Researcher: The target is a SnoaL-like domain-containing protein from Erythrobacteraceae: MSFDPEKTALAYLECVRALDTKAMLGYFAEGAKIWLPGQGWMEPSQLAALLDGARSLLVDGIRFTHQGTLIDGNNVVVMTACDSPLIRGGSYVNDFCFVFTFDEDGKIARMREYTDSGPAVAAFHS

The starting design is a 63-residue minibinder: MITKEELDRLFFRIQILRRAVEDAKAEGPESGFTPKQTERLSDLADFLQAEYQRLLAEYKRAQ

Co-folded model of the target and the binder:
């Protein structure tokens, strides 16, 4: 059985947009690791907790705009931007490069999120 | 004609891709990338760098 790596990666990001952290966790393989700037390596449940904590600060989750994808075997690079309205006013604006490594069952075995942590700190620590 | 904002965004993406290449090299097999996959990602970054330089020169001439 095959899967569509790009479609799967984009569906994962839609869970992040919707802050549907239970559905989001379903994309990860057992033992998967996530890397975030400033945080380092973590378990998917720790990412879910971070997103759950941000829920009350966002009007409509993290609104990604897809800007490009590179697929190389089991590795997928997805480039996005966001402009995500904040409850307090203004927006969380950033650019992202997500690097996904999928296993043969189509689950995320590893993910790295490359982004500018400055805007994230400003949006979520003020 | 490309805008300053589009140029800056392209530059940022190049820097991110180069960081991903550096991380893959540093982690070796645990990165999830084979050496050939890391090389192809590096080639993409090099290609985008060349495109950026060309577009930057074009932008400067239009100023």
């Amino acid at each position: 059985m095959s899967f569509d790596p790009e479609k799967t990666a984009l569906a994962y990001l839609e869970c992040v947009r919707a802050l549907d952290t239970k559905a989001m966790l379903g994309y990860f393989a057992e033992g998967a690791k996530i890397w975030l700037p400033g945080q380092g390596w973590m378990e998917p449940s720790q990412l879910a907790a971070l997103l759950d904590g941000a829920r009350s600060l966002l009007v409509d989750g993290i609104r990604f705009t897809h800007q490009g994808t590179l697929i190389d075997g089991n590795n997928v690079v997805v480039m996005t931007a966001c402009d995500s309205p904040l409850i307090r006013g203004g927006s969380y604006v950033n650019d992202f490069c997500f690097v996904f490594t999928f296993d043969e069952d189509g689950k995320i075995a590893r993910m790295r999120e490359y982004t500018d942590s400055g805007p994230a700190v400003a949006a979520f620590h003020s | 004609m490309i805008t300053k904002e589009e140029l800056d965004r392209l530059f940022f993406r190049i820097q991110i891709l180069r960081r991903a290449v550096e991380d893959a090299k540093a982690e070796g097999p645990e990165s999830g990338f084979t050496p050939k996959q890391t090389e192809r990602l590096s080639d993409l970054a090099d290609f985008l760098q060349a495109e950026y330089q060309r577009l930057l020169a074009e932008y400067k001439r239009a100023q």

How does it sit?

Modeller: Its first helix lies across the target's strands, with binder Arg9 and Asp23 forming salt bridges to target Asp95 and Arg112. The following loop reaches target Asn75 and Val99, and the second helix meets target Leu70 and Asp72. All the structures and binding outcomes here are predicted, and none is measured.

Researcher: Does p.Glu30Asp + p.Gly32Ser weaken or strengthen the binder's association with the target?

Modeller: Weakens it, by prediction. These binder loop residues originally hydrogen-bond through their backbones to target Arg110 and Asn75, respectively. The candidate has no reliable placement, and I can't separate the two mutations' effects.

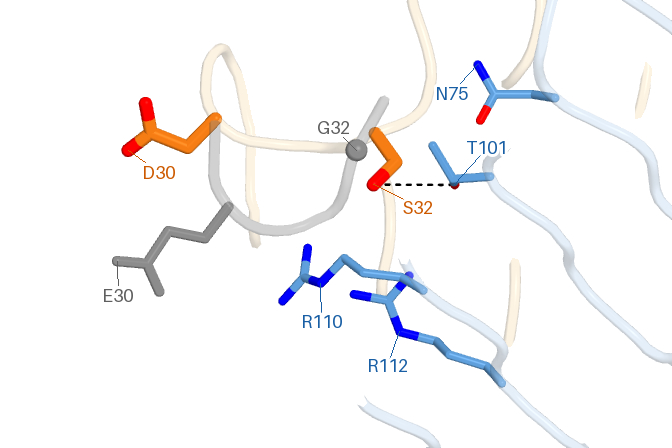
The p.Glu30Asp + p.Gly32Ser site with target Asn75, Arg110 and Arg112, showing old side chains in gray, new ones in orange and target residues in blue. Here and below, any dashes link polar atoms that lie close in one sampled model; the description keeps to bonds found in a majority of the models.

Researcher: I'm worried p.Ile16Val + p.Ala26Glu might wreck binding. Should I be?

Modeller: No, it is predicted to enhance it greatly, and this becomes the incumbent. Val16, in the binder's first helix, keeps isoleucine's packing against target Cys97 and Tyr114, while position 26 has no lasting contact before or after. Binder Phe12 gains target Phe96, and Arg9 replaces Arg13 against target Gln67. The smaller valine may let the helix settle, though neither mutation appears alone.

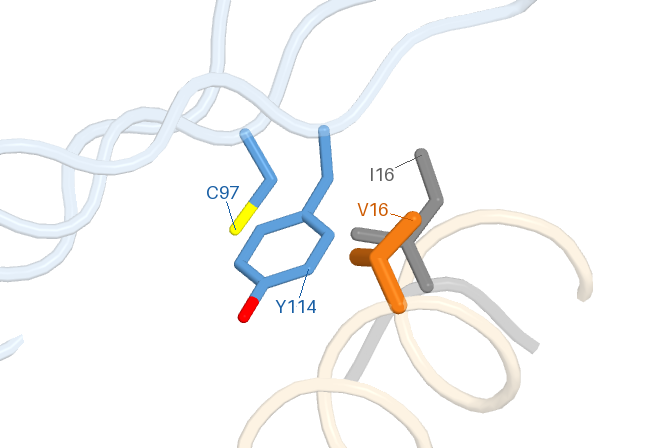
The p.Ile16Val site with target Cys97 and Tyr114.

Researcher: Is binding better after p.Gly32Asn, or not?

Modeller: Not. It's predicted to be much worse. The incumbent's backbone hydrogen bond to target Asn75 gives way to an uncertain docking. Both candidates that put a side chain here fare badly, so the loop probably needs glycine's small size or backbone freedom.

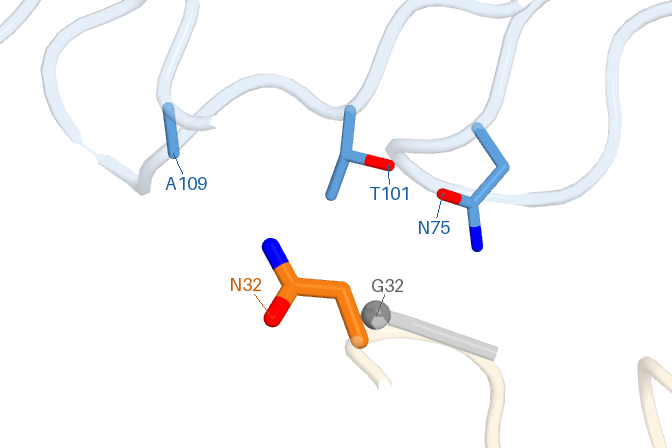
The p.Gly32Asn site with target Asn75, Thr101 and Ala109.

Researcher: Is the interaction likely to be reinforced by p.Arg9Tyr + p.Phe12Ile + p.Leu17Val?

Modeller: No, likely badly undermined. The binder shifts. Tyr9 rests on target Val93, without arginine's salt bridge to Asp95. Ile12 only grazes target Asp116, where phenylalanine lay against Asp95 and Phe96. Val17 brushes target Cys97, where leucine reached Met79. Binder Arg13 picks up the Asp95 bridge, but that apparently can't offset the thinner packing along the first helix.

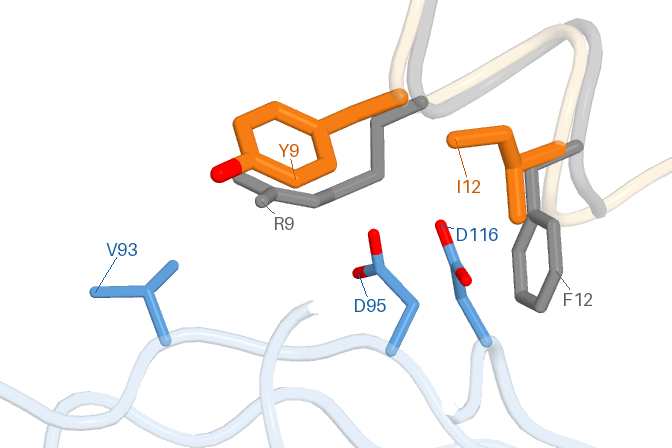
The p.Arg9Tyr + p.Phe12Ile sites with target Val93, Asp95 and Asp116, the old binder overlaid on the new pose.

Researcher: Does p.Phe12Leu + p.Glu27Gly + p.Phe33Trp render the binder less effective?

Modeller: Yes, far less effective in the prediction, with no dependable binding position. In the incumbent, Phe12 contacts target Asp95 and Phe96, Glu27 pairs with target Arg110 and Arg112, and Phe33 rests on target Asn75 and Val99. Lost charge, a floppier helix or an oversized loop ring could each contribute.

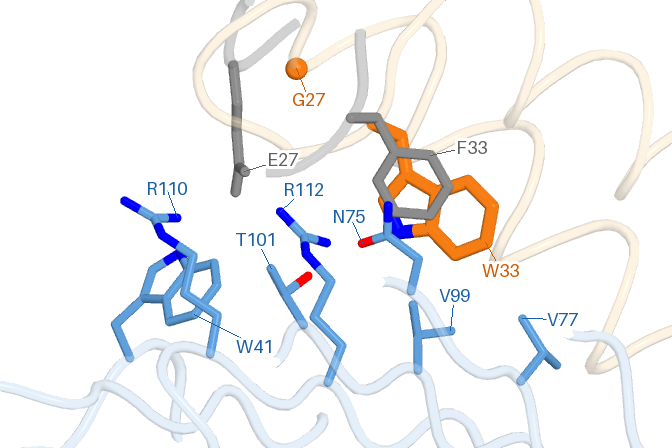
The p.Glu27Gly + p.Phe33Trp sites with target Asn75, Val99, Arg110 and Arg112.

Researcher: Does p.Phe33Gln weaken or strengthen the association?

Modeller: Weakens it sharply, as modelled. The ring against target Asn75 and Val99 is gone, and no convincing complex emerges. Polar glutamine probably covers that valine poorly. Tryptophan also appears in a losing candidate, so size may matter alongside hydrophobicity.

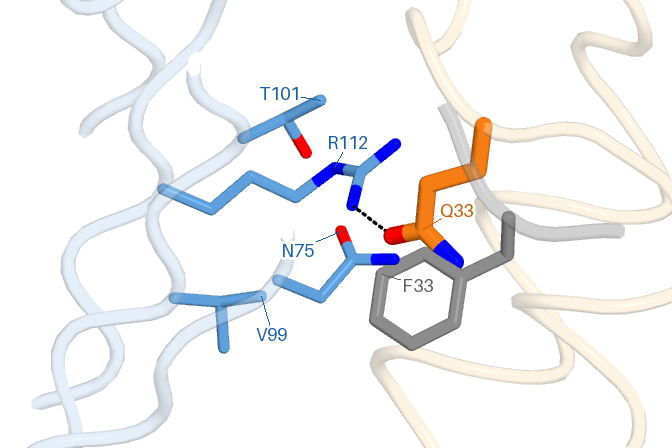
The p.Phe33Gln site with target Asn75, Val99, Thr101 and Arg112.

Researcher: Should I worry that p.Arg13Lys + p.Glu22Lys + p.Arg40Glu might wreck binding?

Modeller: No, predicted binding improves greatly, making this the incumbent. The binder repositions. Lys13 hydrogen-bonds to target Gln67 and lies against Asp95, whereas arginine lay on hydrophobic Met79. Position 22 stays off the interface. Glu40, in the second helix, trades arginine's salt bridge with target Asp72 for packing on Leu70. Binder Val16 gains target Thr115 and Asp116, and Leu17 gains Cys97, while Phe12 loses its packing. The new seating may explain the gain, but no single mutation earns the credit.

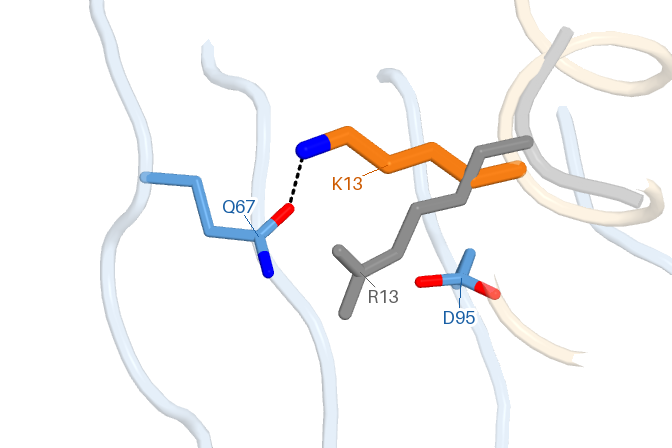
The p.Arg13Lys site with target Gln67 and Asp95, the old binder overlaid on the new pose.

Researcher: Is binding better after p.Phe11Tyr + p.Lys13Gly + p.Glu40Gln, or not?

Modeller: Not. It's computed to be far worse, and the placement becomes unreliable. Binder Phe11 has no regular target partner, and Glu40 rests on target Leu70. Glycine can't supply Lys13's hydrogen bond to target Gln67 and tends to destabilize helices, so it is a plausible but unproven cause.

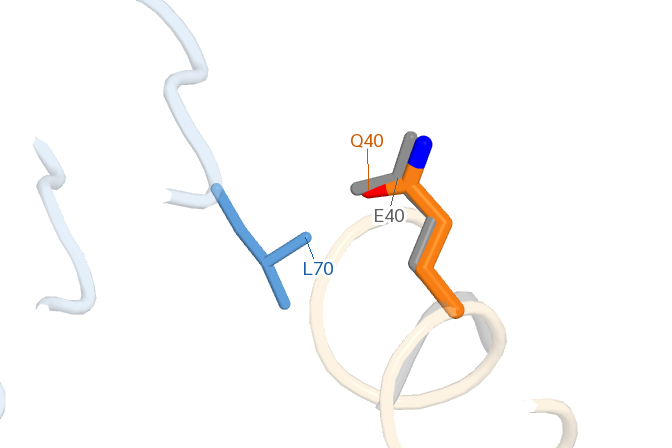
The p.Glu40Gln site with target Leu70, the candidate overlaid on the earlier design's pose.

Researcher: Is the interaction likely to be reinforced by p.Glu30Gln + p.Lys36Gly?

Modeller: No, likely much undermined. Binder residue 30 keeps its backbone hydrogen bond, which since the repositioning goes to target Arg112. Gly36, early in the second helix, loses lysine's light touch on target Ile71 and Asp72. Binder Gly32 also loses its bond to target Asn75, and Val16 its contact with Asp116. Both mutations remove a charge near an opposite one on the target, which may contribute.

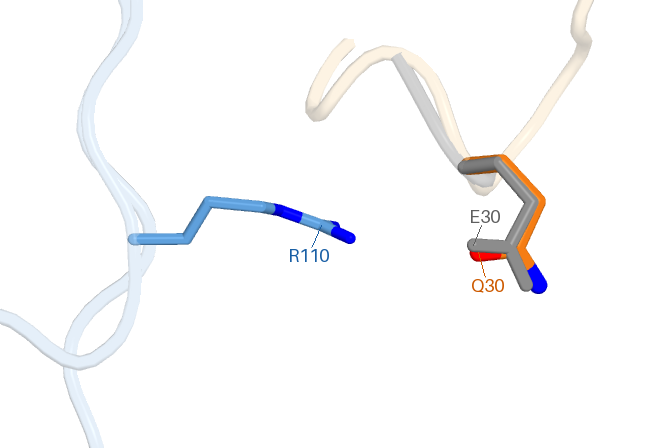
The p.Glu30Gln site with target Arg110.

Researcher: Does p.Lys36Ala render the binder less effective?

Modeller: Yes, predictably enough to keep the incumbent: modelled binding is worse. Lysine skims target Ile71 and Asp72, and alanine skims only Asp72. That small change explains little. Alanine, like glycine, lacks the positive charge, so attraction to the aspartate may help without a steady salt bridge.

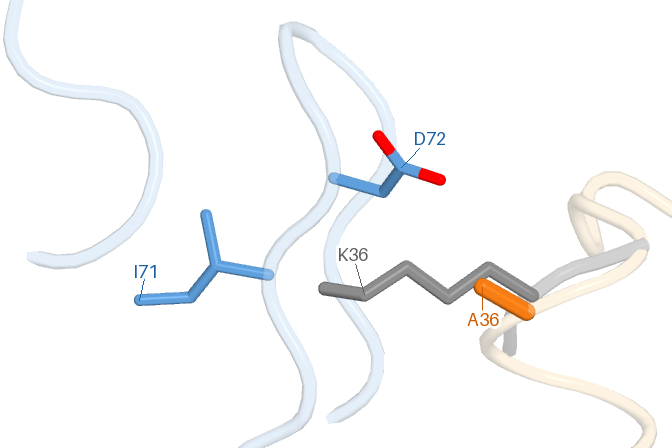
The p.Lys36Ala site with target Ile71 and Asp72.

Researcher: Does p.Arg19Glu + p.Ala20Val weaken or strengthen the association?

Modeller: Weakens it greatly in the prediction, leaving no trustworthy arrangement. Both first-helix residues lie against target Tyr114 in the incumbent, and Arg19 also meets Trp35. Glutamate is shorter and less suited to aromatic faces, while branched valine may crowd the tyrosine. Either could be responsible.

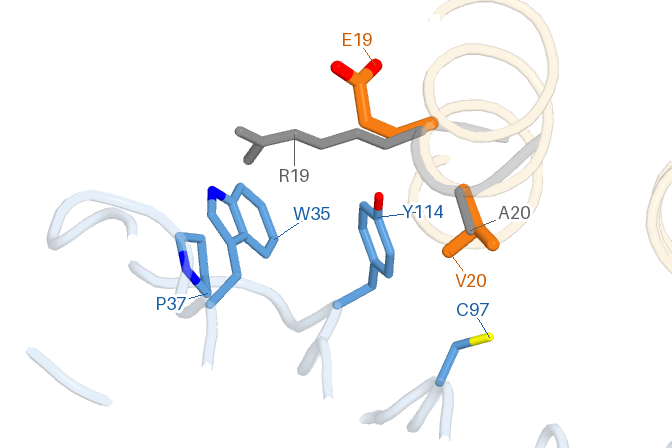
The p.Arg19Glu + p.Ala20Val sites with target Trp35, Pro37, Cys97 and Tyr114, the candidate overlaid on the earlier design's pose.

Researcher: I'm worried p.Phe12Asn might wreck binding. Should I be?

Modeller: No, it is expected to enhance it, and this becomes the incumbent. Phenylalanine by now only grazes target Asp95 and Asp116, as does asparagine. Binder Val16 gains target Asp95 and Phe96 while losing Asp116. A smaller polar residue may suit this acidic edge and let the neighbouring helical turn nestle in.

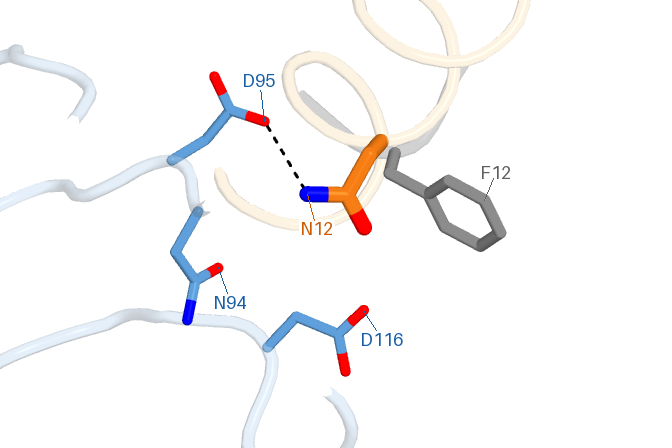
The p.Phe12Asn site with target Asn94, Asp95 and Asp116.

Researcher: Is binding better after p.Asp23Glu, or not?

Modeller: Not. It's predicted to be much worse. Glutamate keeps aspartate's salt bridge to target Arg112, plus its hydrogen bond and packing with Tyr114. Elsewhere, binder Phe33 gains target Tyr114 and Gly32 loses its bond to Asn75. The extra methylene may displace the loop, but the local contacts don't explain so large a drop.

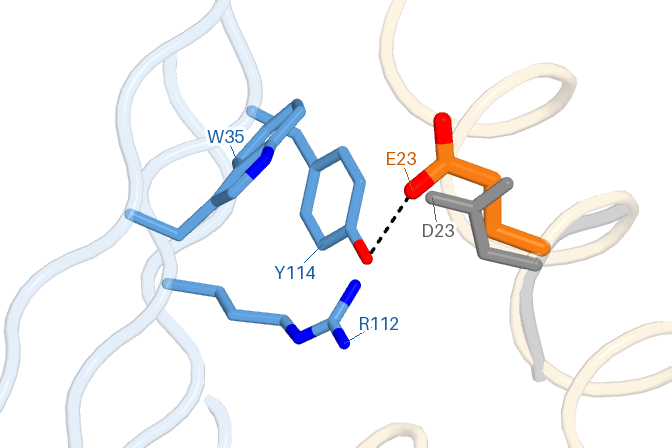
The p.Asp23Glu site with target Trp35, Arg112 and Tyr114.

Researcher: Is the interaction likely to be reinforced by p.Ala20Leu?

Modeller: No, likely severely undermined. Alanine sits against target Tyr114, and with leucine the binder finds no assured position. Together with the valine candidate, this suggests room for little more than a methyl group.

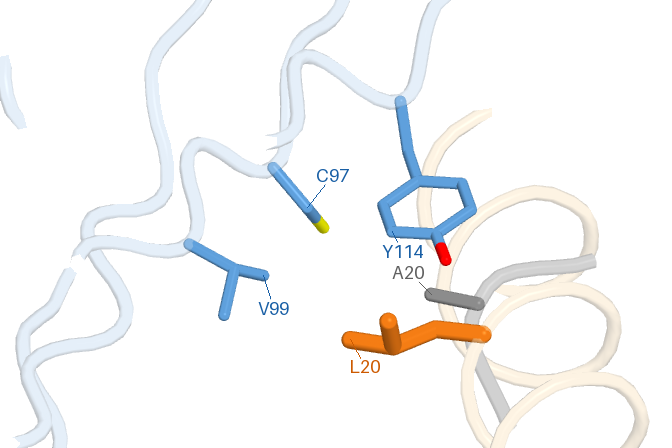
The p.Ala20Leu site with target Cys97, Val99 and Tyr114.

Researcher: Does p.Lys13Val + p.Glu27Tyr render the binder less effective?

Modeller: Yes, far less effective as computed, and the docking is unresolved. Valine can't reproduce Lys13's hydrogen bond to target Gln67, nor tyrosine Glu27's salt bridge to target Arg112. Two polar anchors on the first helix go together, so their shares are unknown.

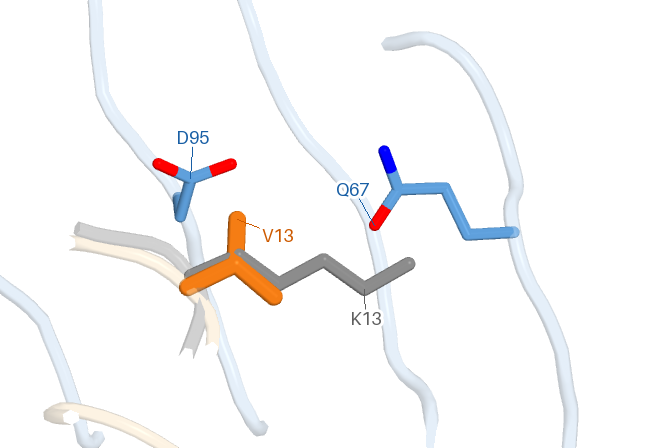
The p.Lys13Val site with target Gln67 and Asp95, the candidate overlaid on the earlier design's pose.

Researcher: Does p.Asn12Asp + p.Val16Lys + p.Leu41Phe weaken or strengthen the association?

Modeller: Weakens it heavily, by prediction, and no clear complex forms. Binder Val16 nests among target Asp95, Phe96, Tyr114 and Thr115, probably too tightly for a long, charged lysine. Asp12 could repel target Asp95 and Asp116, which asparagine brushes, and Phe41 adds bulk where leucine meets target Leu70. Any of these may contribute.

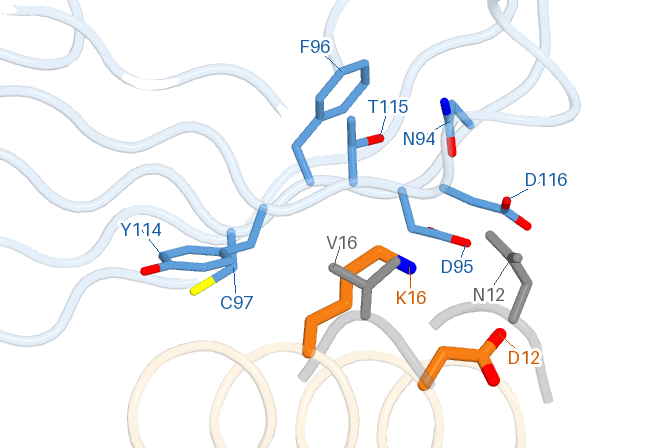
The p.Asn12Asp + p.Val16Lys sites with target Asp95, Phe96, Tyr114, Thr115 and Asp116.

Researcher: Should I worry that p.Ser31Val might wreck binding?

Modeller: Yes, binding is predicted to worsen. Serine lightly touches target Val99 and Arg112. Valine packs against Arg112, and binder Leu41 gains target Met79, but the loop's backbone bonds from Glu30 to target Arg112 and from Gly32 to target Asn75 disappear. The branched side chain probably distorts the loop.

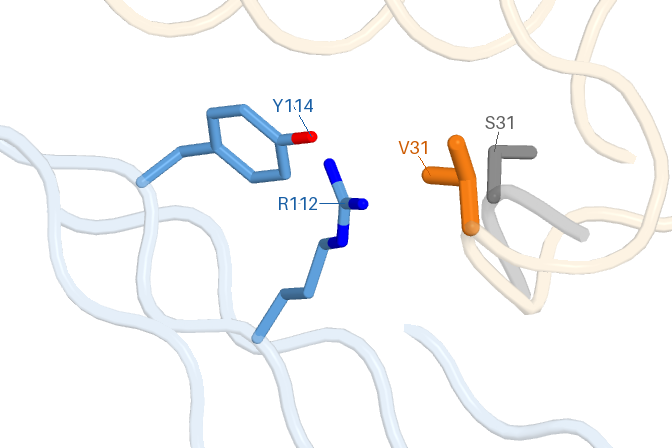
The p.Ser31Val site with target Arg112 and Tyr114.

Researcher: Which design comes out best overall?

Modeller: The one carrying p.Phe12Asn + p.Arg13Lys + p.Ile16Val + p.Glu22Lys + p.Ala26Glu + p.Arg40Glu. It has a confidently modelled interface and far better predicted binding than the start. Its sequence is: MITKEELDRLFNKIQVLRRAVKDAKEEGPESGFTPKQTEELSDLADFLQAEYQRLLAEYKRAQ

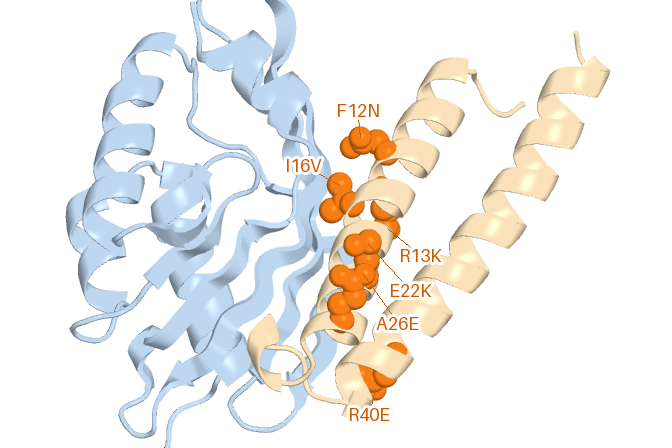
The whole final complex, with the target pale blue, the binder pale orange and side chains that differ from the start as orange spheres.

Researcher: So what does this target want from a binder?

Modeller: The predictions favor a closely seated first helix with compact side chains at its centre: Val16 and Ala20 against target Tyr114, and Leu17 on target Met79 and Cys97. Polar residues flank them. Binder Arg9 and Lys13 address target Asp95 and Gln67, small neutral Asn12 sits by the acidic edge, and Asp23 and Glu27 pair with target Arg112.

They also favor a binder loop with Ser31 and Gly32, its backbone bonded to target Arg112 and Asn75, and Phe33 covering target Val77 and Val99. In the second helix, Lys36 stays near target Asp72, Gln37 hydrogen-bonds to the target's backbone, and Glu40, Leu41 and Leu44 cover target Leu70 and Met79.

They disfavor bulk at binder position 20, a longer acid at 23, branching at 31, a side chain at 32, a polar replacement at 33 and loss of the lysine at 36. Support for the residues at 9, 13, 16, 17, 27 and 40 is less direct, because they change only in combination, and the other second-helix contacts rest mainly on the modelled structure.